# Mutations in a minibinder against a DUF1934 protein

The target is a DUF1934 domain-containing protein from Lachnospiraceae.

Target sequence: MTKDVLVSVAGLQFEVDQDAPIEVITTGEYYFKNQKHFVLYEEILDGYSEVTKNTVKVSDKQVEIMKKGSSNVHMIFEENKKNMTYYNTPFGELLIGIHTTLIDVKEEEDNIQIKIEYILDVNYNYISNCEITIHIKAKGEK

Starting binder sequence: MSRAELERESHRLFVKNMQALMRHFMALAFRGGNDSPEMRAALEQMRRRVYDLYGRYMAVERRLAQ

Co-folded model of the target and the binder:
């Protein structure tokens, strides 16, 4: 794996007929430390000078996404565990439950594929079964 | 629509609204520093869908309250 990487996230689709497929793509710096894969990247929101620092941390049974700066996020996927968090929305505070059922990490020389399957609930109501695929790729041409 | 039909529609809209909300939240959680105009438009479209579904949900809830 190169130091400079592309990260793509797909699977943000709940309904085939209503949700257009979307792939979130960003660039970042890759590190392998303590048997874990790290991707660090920065963002600056329009109208702000403060840098938001983002970390994606991947191990065999856990994926974490952290944002620190103008926004703060800590999202945890732990295989066979349920993580609960409160999420403030314009419509009120929601209790989000993420029950991760599978984390599958496939490592190649220039590509790491992470599949996450989870069950989503809100205020203890089942919403859907979800899947996210993350690719960490050696940086080539866009 | 009967009351039973309105209750099913309320639940359906709640579920769709929560799916749209989580989709938008996940996209924001993973976004990088170089948003293309296309990515910015997609994020805005996701946000608008959240509010649209919430508005439809509230309209059904008001009918149920009558």
């Amino acid at each position: 794996m190169t130091k400079d990487v592309l990260v793509s996230v797909a699977g943000l689709q709940f309904e085939v007929d209503q949700d257009a497929p979307i792939e979130v793509i960003t660039t970042g710096e890759y590190y392998f430390k303590n048997q874990k894969h790290f991707v660090l990247y920065e963002e600056i929101l329009d109208g702000y000078s403060e840098v938001t620092k983002n970390t994606v941390k991947v191990s065999d049974k856990q994926v974490e996404i952290m944002k620190k700066g103008s926004s703060n996020v800590h999202m945890i996927f732990e295989e066979n565990k349920k993580n609960m968090t409160y999420y403030n929305t314009p419509f009120g505070e929601l209790l989000i439950g993420i029950h991760t059922t599978l984390i599958d990490v496939k490592e190649e020389e220039d590509n790491i594929q992470i599949k996450i399957e989870y069950i989503l609930d809100v205020n203890y109501n089942y919403i859907s079964n979800c899947e996210i695929t993350i690719h960490i790729k050696a940086k080539g041409e866009k | 629509m009967s009351r039973a039909e309105l209750e099913r529609e309320s639940h359906r809209l709640f579920v769709k609204n929560m799916q749209a909300l989580m989709r938008h939240f996940m996209a924001l959680a993973f976004r990088g520093g170089n948003d293309s105009p296309e990515m910015r438009a997609a994020l805005e479209q996701m946000r608008r869908r959240v509010y649209d579904l919430y508005g439809r949900y509230m309209a059904v809830e008001r009918r149920l309250a009558q």

All structures and effects on binding described here are computed, and none has been tested by experiment.

1. What's the binding verdict on F30E? In the starting design, the first baseline, Phe30 of binder helix 1 rests against target Val9, Ile65 and Ile134, and its backbone hydrogen-bonds to target Tyr41. The prediction is very unfavorable: much weaker binding. The variant has no reliable pose, probably because a charged carboxylate is costly to bury among these hydrophobic side chains.

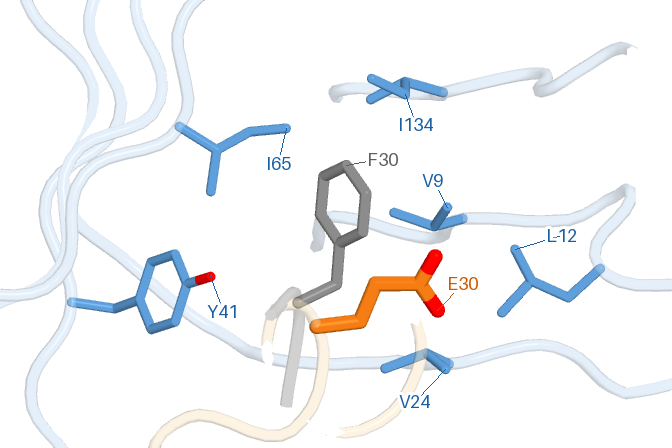
F30E overlaid on the baseline pose, with the old side chain gray, the new one orange, and target residues including Val9, Ile65 and Ile134 blue. Here and below, any dashes link polar atoms that lie close in one sampled model; the text goes by what most predictions agree on, which may be fewer bonds.

2. Is binding impaired by Y54A? Tyr54, in binder helix 2, lies against Phe91 in a target loop. Yes, predicted binding is severely impaired. The binder cannot be placed with confidence, and a likely reason is that a methyl group is too short to cover the target's aromatic ring.

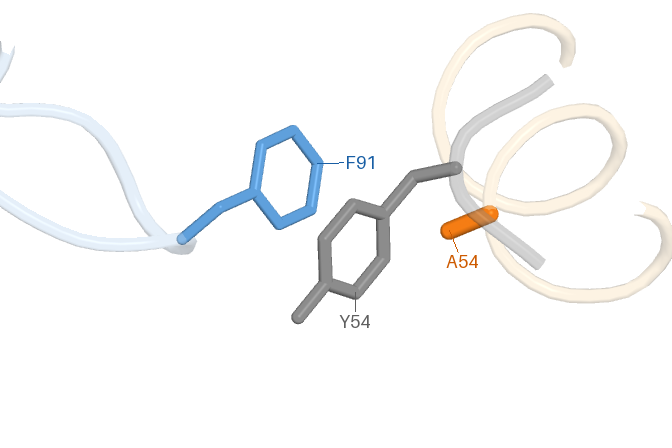
Y54A overlaid on the baseline pose, beside target Phe91.

3. Would Y54Q, which replaces the same tyrosine next to target Phe91, be considered an affinity-maturing change? No, predicted affinity stays about flat, and the baseline keeps Tyr54. Gln54 still reaches target Phe91, although a backbone hydrogen bond between binder Gly33 and target Glu42 disappears. Set beside alanine, glutamine suggests that reach matters more here than aromaticity.

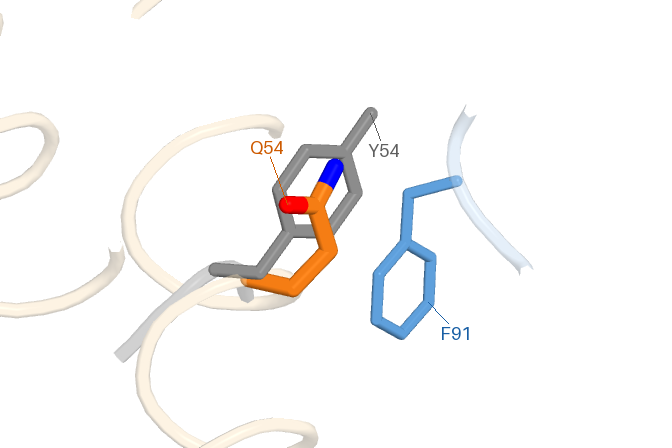
Y54Q beside target Phe91.

4. What's the verdict on M22R? Met22, in binder helix 1, sits among target Phe14, Ile96 and Leu120. Unfavorable: binding is predicted to be far weaker. No dependable pose emerges. Arginine is long and flexible like methionine, but its charge is probably a poor match for these nonpolar neighbors.

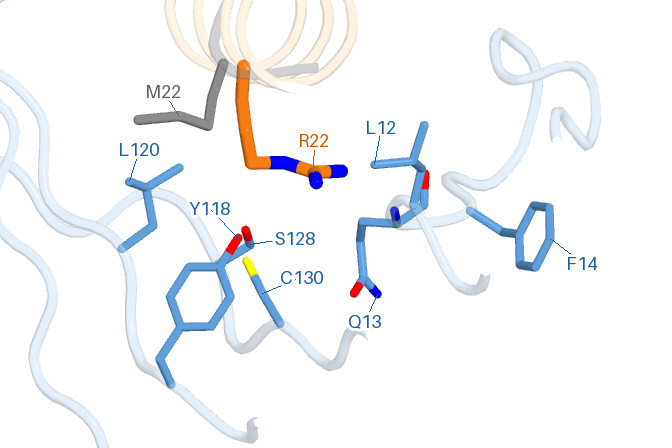
M22R with target residues including Phe14, Tyr118 and Leu120.

5. Is binding impaired by Q19S/L21W/G32Y? Binder Gln19 touches target Phe14 and Ile127 and hydrogen-bonds to the latter's backbone. Binder Leu21 meets target Tyr87 and Thr89, while Gly32, in the binder's loop, only grazes target Thr26 and Tyr41 through Glu43. Yes, the model predicts severe impairment. It offers no trustworthy pose, so a lost hydrogen bond cannot be told apart from crowding by either new ring.

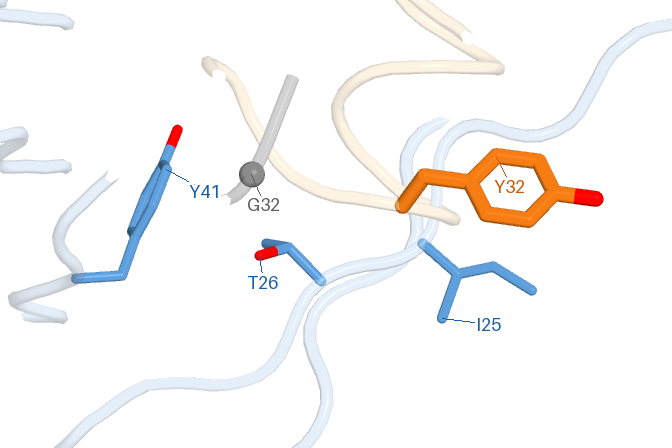
G32Y overlaid on the baseline pose, near target Ile25, Thr26 and Tyr41.

6. Would K16T/R23V/F30R mature affinity? Binder Lys16 and Arg23 form salt bridges with target Glu15 and Asp19, respectively. Arg23 also contacts target Leu12, Phe14, Ala20 and Ile22, and binder Phe30 occupies the patch around target Ile65. No, computed affinity erodes sharply. The pose is uncertain. A charge at position 30 may again be costly, but removing the salt bridges could contribute too.

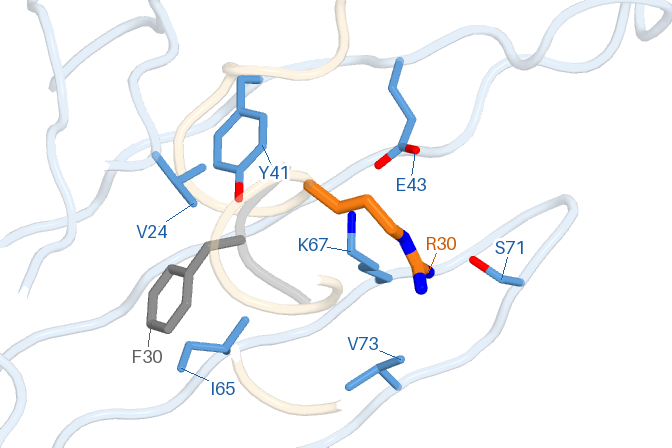
F30R overlaid on the baseline pose, near target Tyr41, Glu43, Ile65 and Lys67.

7. What's the binding verdict on A29V? Ala29, near the end of binder helix 1, only brushes target Tyr41, Ile65 and Lys67. Favorable: predicted binding is stronger, and A29V enters the baseline. Val29 presses against target Lys67 and takes over from binder Phe30 the backbone hydrogen bond to target Tyr41. The binder's loop gains hydrogen bonds to target Ile25 and Thr26, while the binder's backbone bonds to target Lys67 and Glu42 are lost. The larger side chain may fill spare room and reseat the adjoining loop.

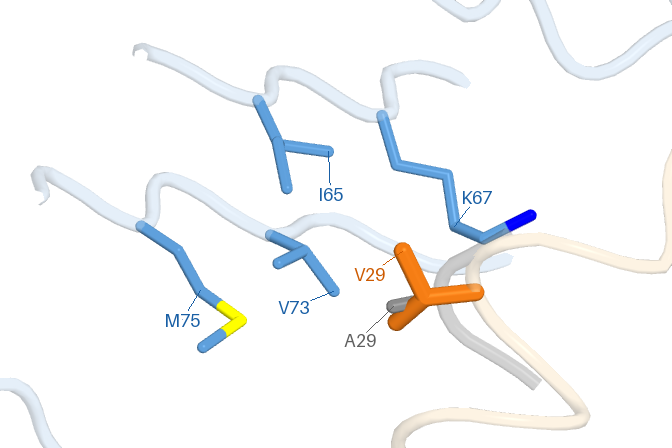
A29V with target Ile65, Lys67, Val73 and Met75.

8. Does K16V/N34Y/R49E impair binding? In this baseline, binder Lys16 and Arg49 (helix 2) both pair with target Glu15, and Arg49 touches target Gln18. Asn34 in the binder's loop hydrogen-bonds to the backbone of target Ile25. Yes, binding is expected to suffer greatly. Binder Val16 meets target Val16, but Tyr34 finds no lasting partner and Glu49 scarcely reaches target Phe14. The combined loss of the salt bridges and the loop's hydrogen bond is a plausible cause.

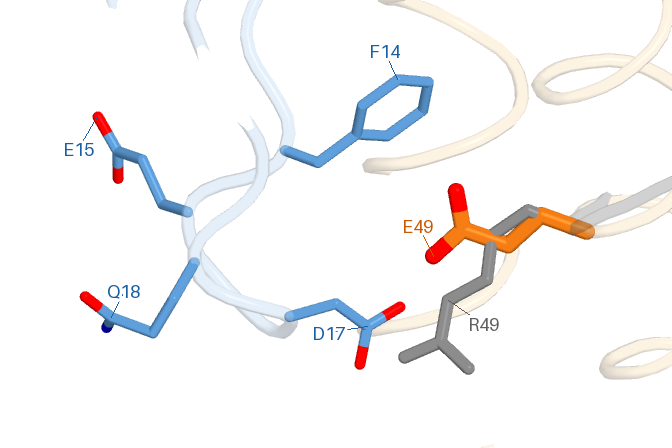
R49E with target Phe14, Glu15, Asp17 and Gln18.

9. Would L21T/R40M/Y54I count as affinity-maturing? Binder Leu21 contacts target Tyr87 and Thr89; in binder helix 2, Arg40 pairs with target Asp46 and Tyr54 covers target Phe91. No, predicted affinity drops steeply. The binder adopts a different pose, with Met40 against target Pro90 and neither Thr21 nor Ile54 in sustained contact. Losing the hold around the target's Phe91 loop may allow this shift, though no single mutation can be blamed.

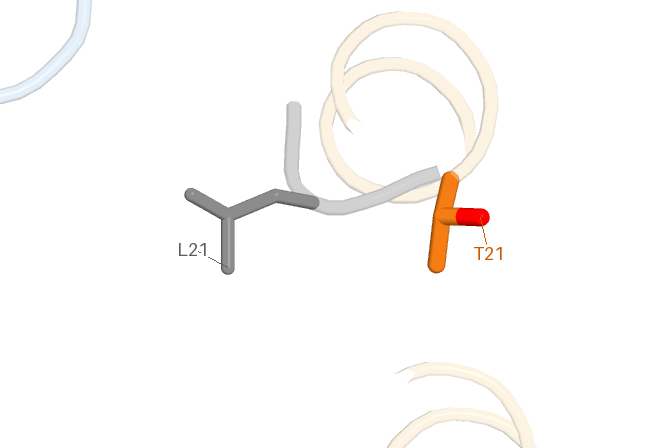
L21T, with the baseline binder overlaid on the variant's pose.

10. What's the verdict on F14P/Q19H/R23K, all in helix 1? The binder's Phe14 lies on target Asn125 and Ile127. Binder Gln19 hydrogen-bonds to the target backbone at Ile127, and binder Arg23 does so at Leu12 and Ala20 while pairing with target Asp19. Very unfavorable: modeled binding is far weaker. No convincing pose is found. Proline may distort the main binding helix, and the other mutations may disrupt its hydrogen bonds.

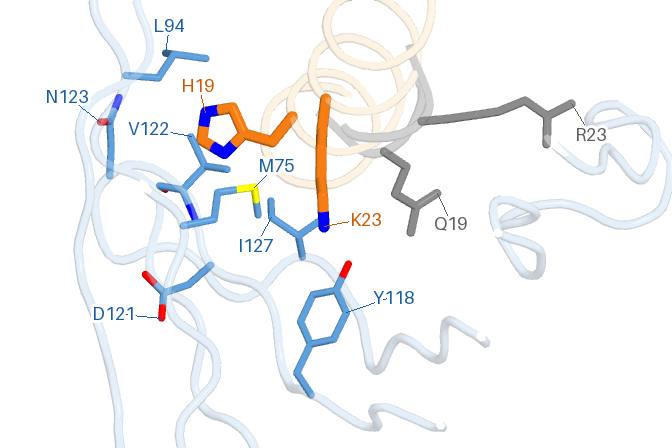
R23K and Q19H overlaid on the baseline pose, with target residues including Tyr118, Val122 and Ile127.

11. Is binding impaired by V50A? Val50, in binder helix 2, is another neighbor of target Phe91. No, predicted binding is roughly preserved, and the baseline is unchanged. Ala50 makes no persistent contact, and binder Leu21 leaves target Tyr87 and Thr89, while binder Gly33 regains its backbone bond to target Glu42. The valine's contact appears dispensable.

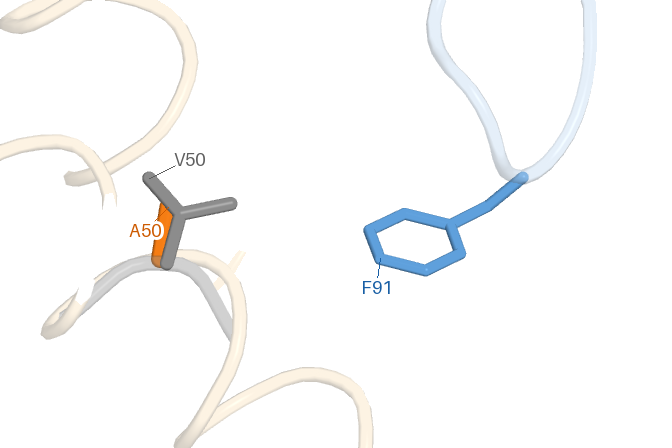
V50A beside target Phe91.

12. Would M18F/R23F/A27F mature affinity? In binder helix 1, Met18 contacts target Leu94, Val122 and Ile127, Arg23 bonds to target Leu12, Asp19 and Ala20, and Ala27 skims target Leu12 and Val24. No, computed affinity erodes badly. Phe18 keeps methionine's partners, Phe23 lies along target Leu12 through Phe14, and Phe27 reaches target Val24. However, arginine's polar bonds are gone, as is binder Gln19's hydrogen bond to target Ile127. The added hydrophobic bulk apparently cannot make up for them.

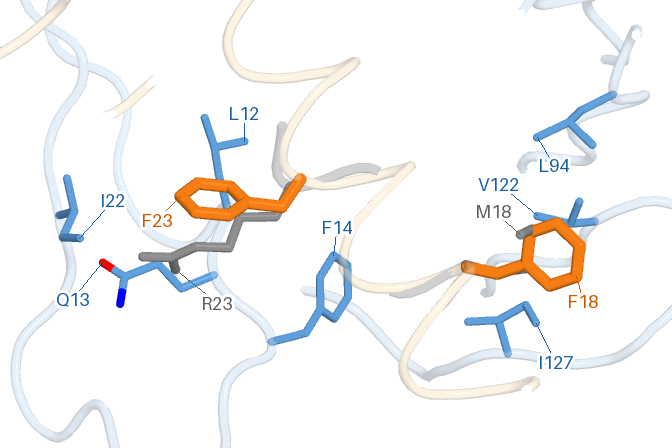
R23F and M18F with target residues including Leu12, Phe14, Leu94 and Ile127.

13. What's the binding verdict on L21F? Leu21, in binder helix 1, rests on target Tyr87 and Thr89. Favorable: stronger binding is predicted, so L21F joins A29V in the baseline. Phe21 contacts target Thr89, Phe91 and Leu94, and binder His11 now touches target Asn125. The broad ring probably spans the nonpolar surface between the target's loop and strand better than leucine does.

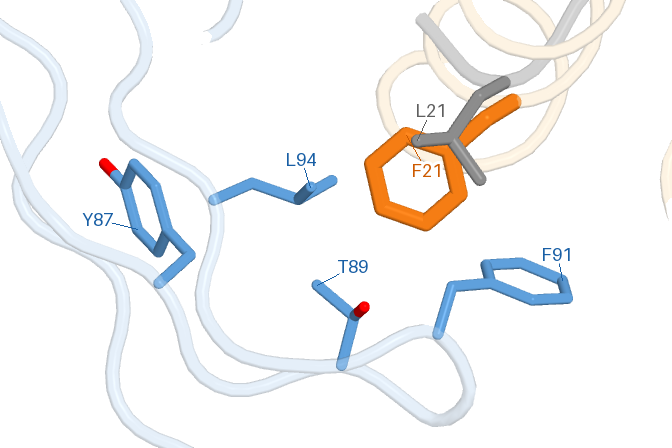
L21F with target Tyr87, Thr89, Phe91 and Leu94.

14. Does V15M impair binding? Val15, in binder helix 1, sits against target Ile127. Yes, modeled binding is impaired, and valine stays. Met15 reaches target Tyr126 as well as Ile127, but binder His11 loses target Asn125. The contacts do not clearly explain the decline; ordering a longer, more flexible side chain may cost more than it returns.

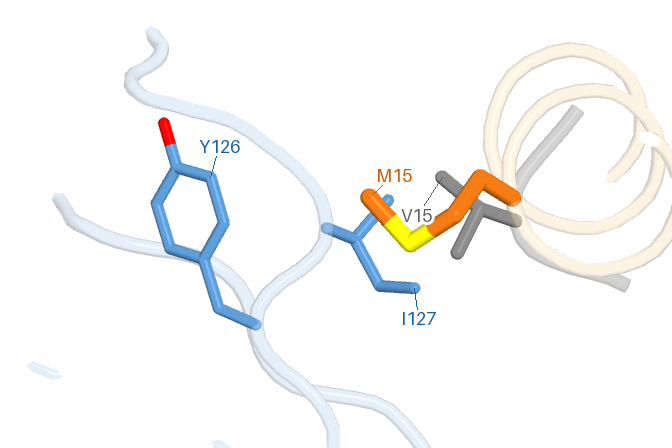
V15M with target Tyr126 and Ile127.

15. Would F21H be considered an affinity-maturing change? Binder Phe21 lies across target Thr89, Phe91 and Leu94. No, it erodes predicted affinity. His21 touches the same residues, although binder His11 again loses target Asn125. A ring alone seems insufficient: the smaller, more polar imidazole probably gains less from burial on this largely hydrophobic surface.

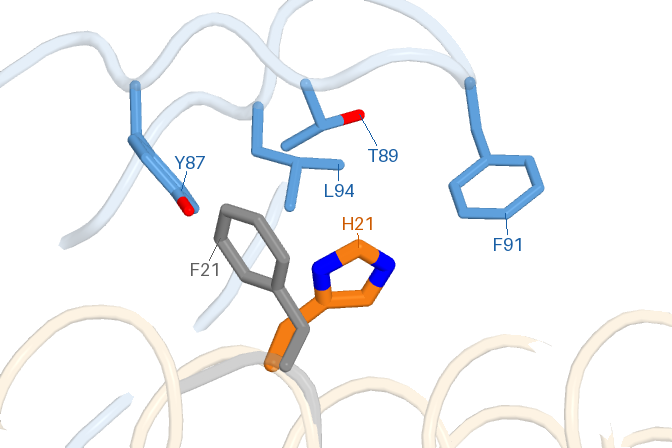
F21H with target Tyr87, Thr89, Phe91 and Leu94.

16. What's the verdict on K16L/M22W/V50A? Binder Lys16 pairs with target Glu15, binder Met22 sits among target Phe14, Ile96 and Leu120, and binder Val50 touches target Phe91. Favorable: computed binding is stronger, and all three mutations enter the baseline. Trp22 keeps methionine's partners, adds target Met75, Ile98 and Tyr118, and hydrogen-bonds to that tyrosine. Leu16 trades the salt bridge for contact with target Val16, and Ala50 touches target Phe91. Fuller occupation of the pocket by tryptophan is an attractive explanation, especially as V50A alone looks neutral, but no variant separates M22W from K16L.

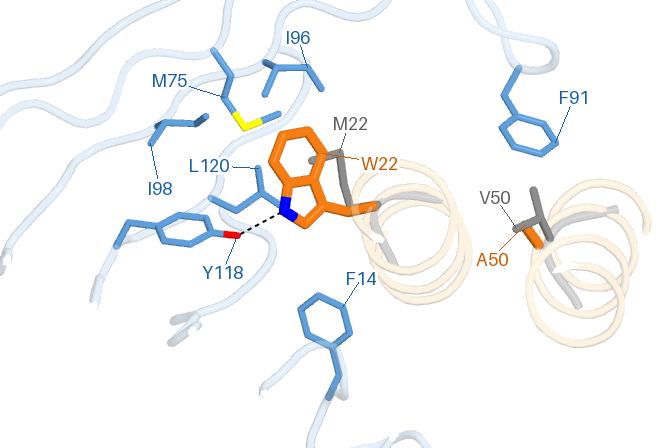
M22W and V50A with target residues including Met75, Phe91, Ile98 and Tyr118.

17. Is binding impaired by F30Y? Binder Phe30 now nestles among target Val9, Val24, Ile65 and Ile134. Yes, the prediction is weaker binding. Tyr30 keeps target Val9 and Ile65 but exchanges the others for Ile132, and the nearby binder backbone loses hydrogen bonds to target Thr26 and Glu42. The hydroxyl probably fits poorly in this nonpolar pocket and displaces the end of the helix.

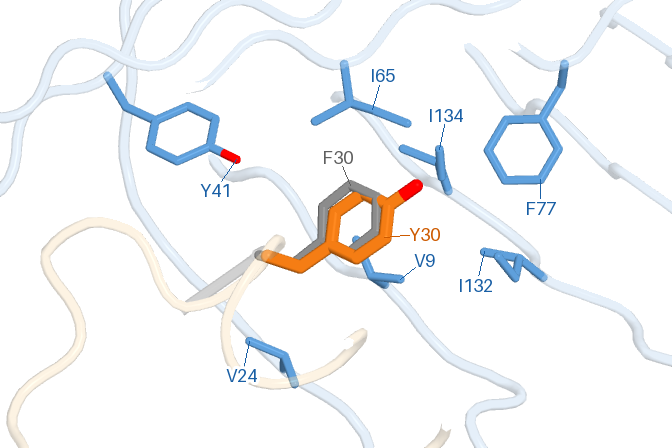
F30Y with target residues including Val9, Ile65, Ile132 and Ile134.

18. Would D35N mature affinity? Asp35, in the binder's loop, has no consistent partner on the target. No, expected affinity stays about level, and the baseline keeps aspartate. Asn35 makes only glancing contact with target Asp46. Removing a negative charge near another could ease repulsion, but this position seems too peripheral for that to matter.

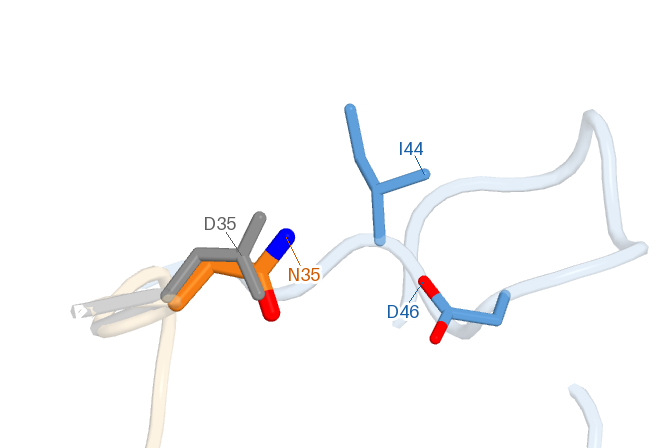
D35N with target Ile44 and Asp46.

19. What's the binding verdict on F25D/D35V/A42L? Phe25, in binder helix 1, contacts target Val73, Met75 and Tyr87. Binder Asp35 has no regular partner, and Ala42, in binder helix 2, just brushes target Ile22. Unfavorable: predicted binding is weaker, and the baseline stands. Leu42 settles against target Ile22 and Val35 remains free, while Asp25 hardly reaches target Met75 and Tyr87. Exchanging a well-packed ring for a short, charged side chain is the likeliest cause, although it is not tested alone.

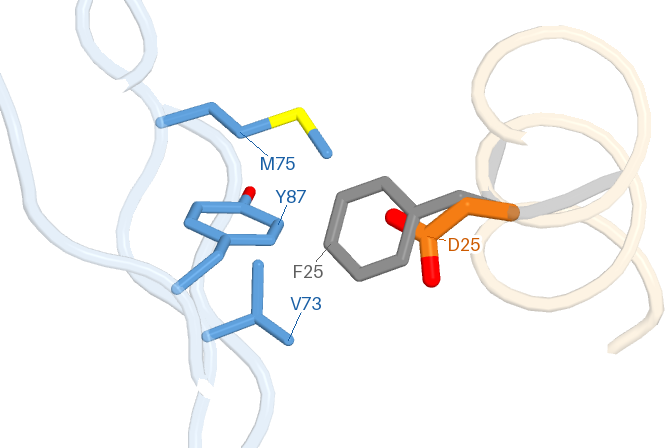
F25D with target Val73, Met75 and Tyr87.

The best design overall carries K16L/L21F/M22W/A29V/V50A. Its interface is modeled with confidence, and it is predicted to bind far better than the starting design.

Final binder sequence: MSRAELERESHRLFVLNMQAFWRHFMALVFRGGNDSPEMRAALEQMRRRAYDLYGRYMAVERRLAQ

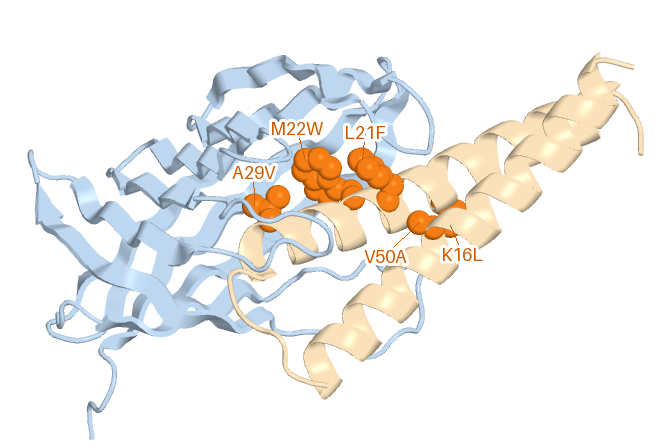
The whole final complex, with the target pale blue, the binder pale orange, and side chains that differ from the start as orange spheres.

Against this target, the predictions favor a helix that lays large hydrophobic side chains across the target's strands. At binder position 30 they prefer phenylalanine to tyrosine or glutamate, against target Val9, Val24, Ile65 and Ile134. At position 21 they prefer phenylalanine to leucine or histidine, and at 29 valine to alanine. Tryptophan at 22, favored together with Leu16 and Ala50, offers both broad packing and a hydrogen bond to target Tyr118. Binder Phe14, Met18, Phe25 and Met26 complete this face, though none is tested alone.

Around that core, the favored models keep polar anchors: binder Gln19 to the backbone of target Ile127, binder Arg23 to target Asp19, and the binder's loop to target Ile25, Thr26 and Glu42. In helix 2, position 54 appears to need enough reach to meet target Phe91, as tyrosine and glutamine have, whereas position 50 can be small. The predictions argue against charge at the hydrophobic positions 22 and 30, and probably 25, and against methionine in place of Val15. Less directly, from combined mutations, they also discourage proline in helix 1 and giving up several polar anchors at once.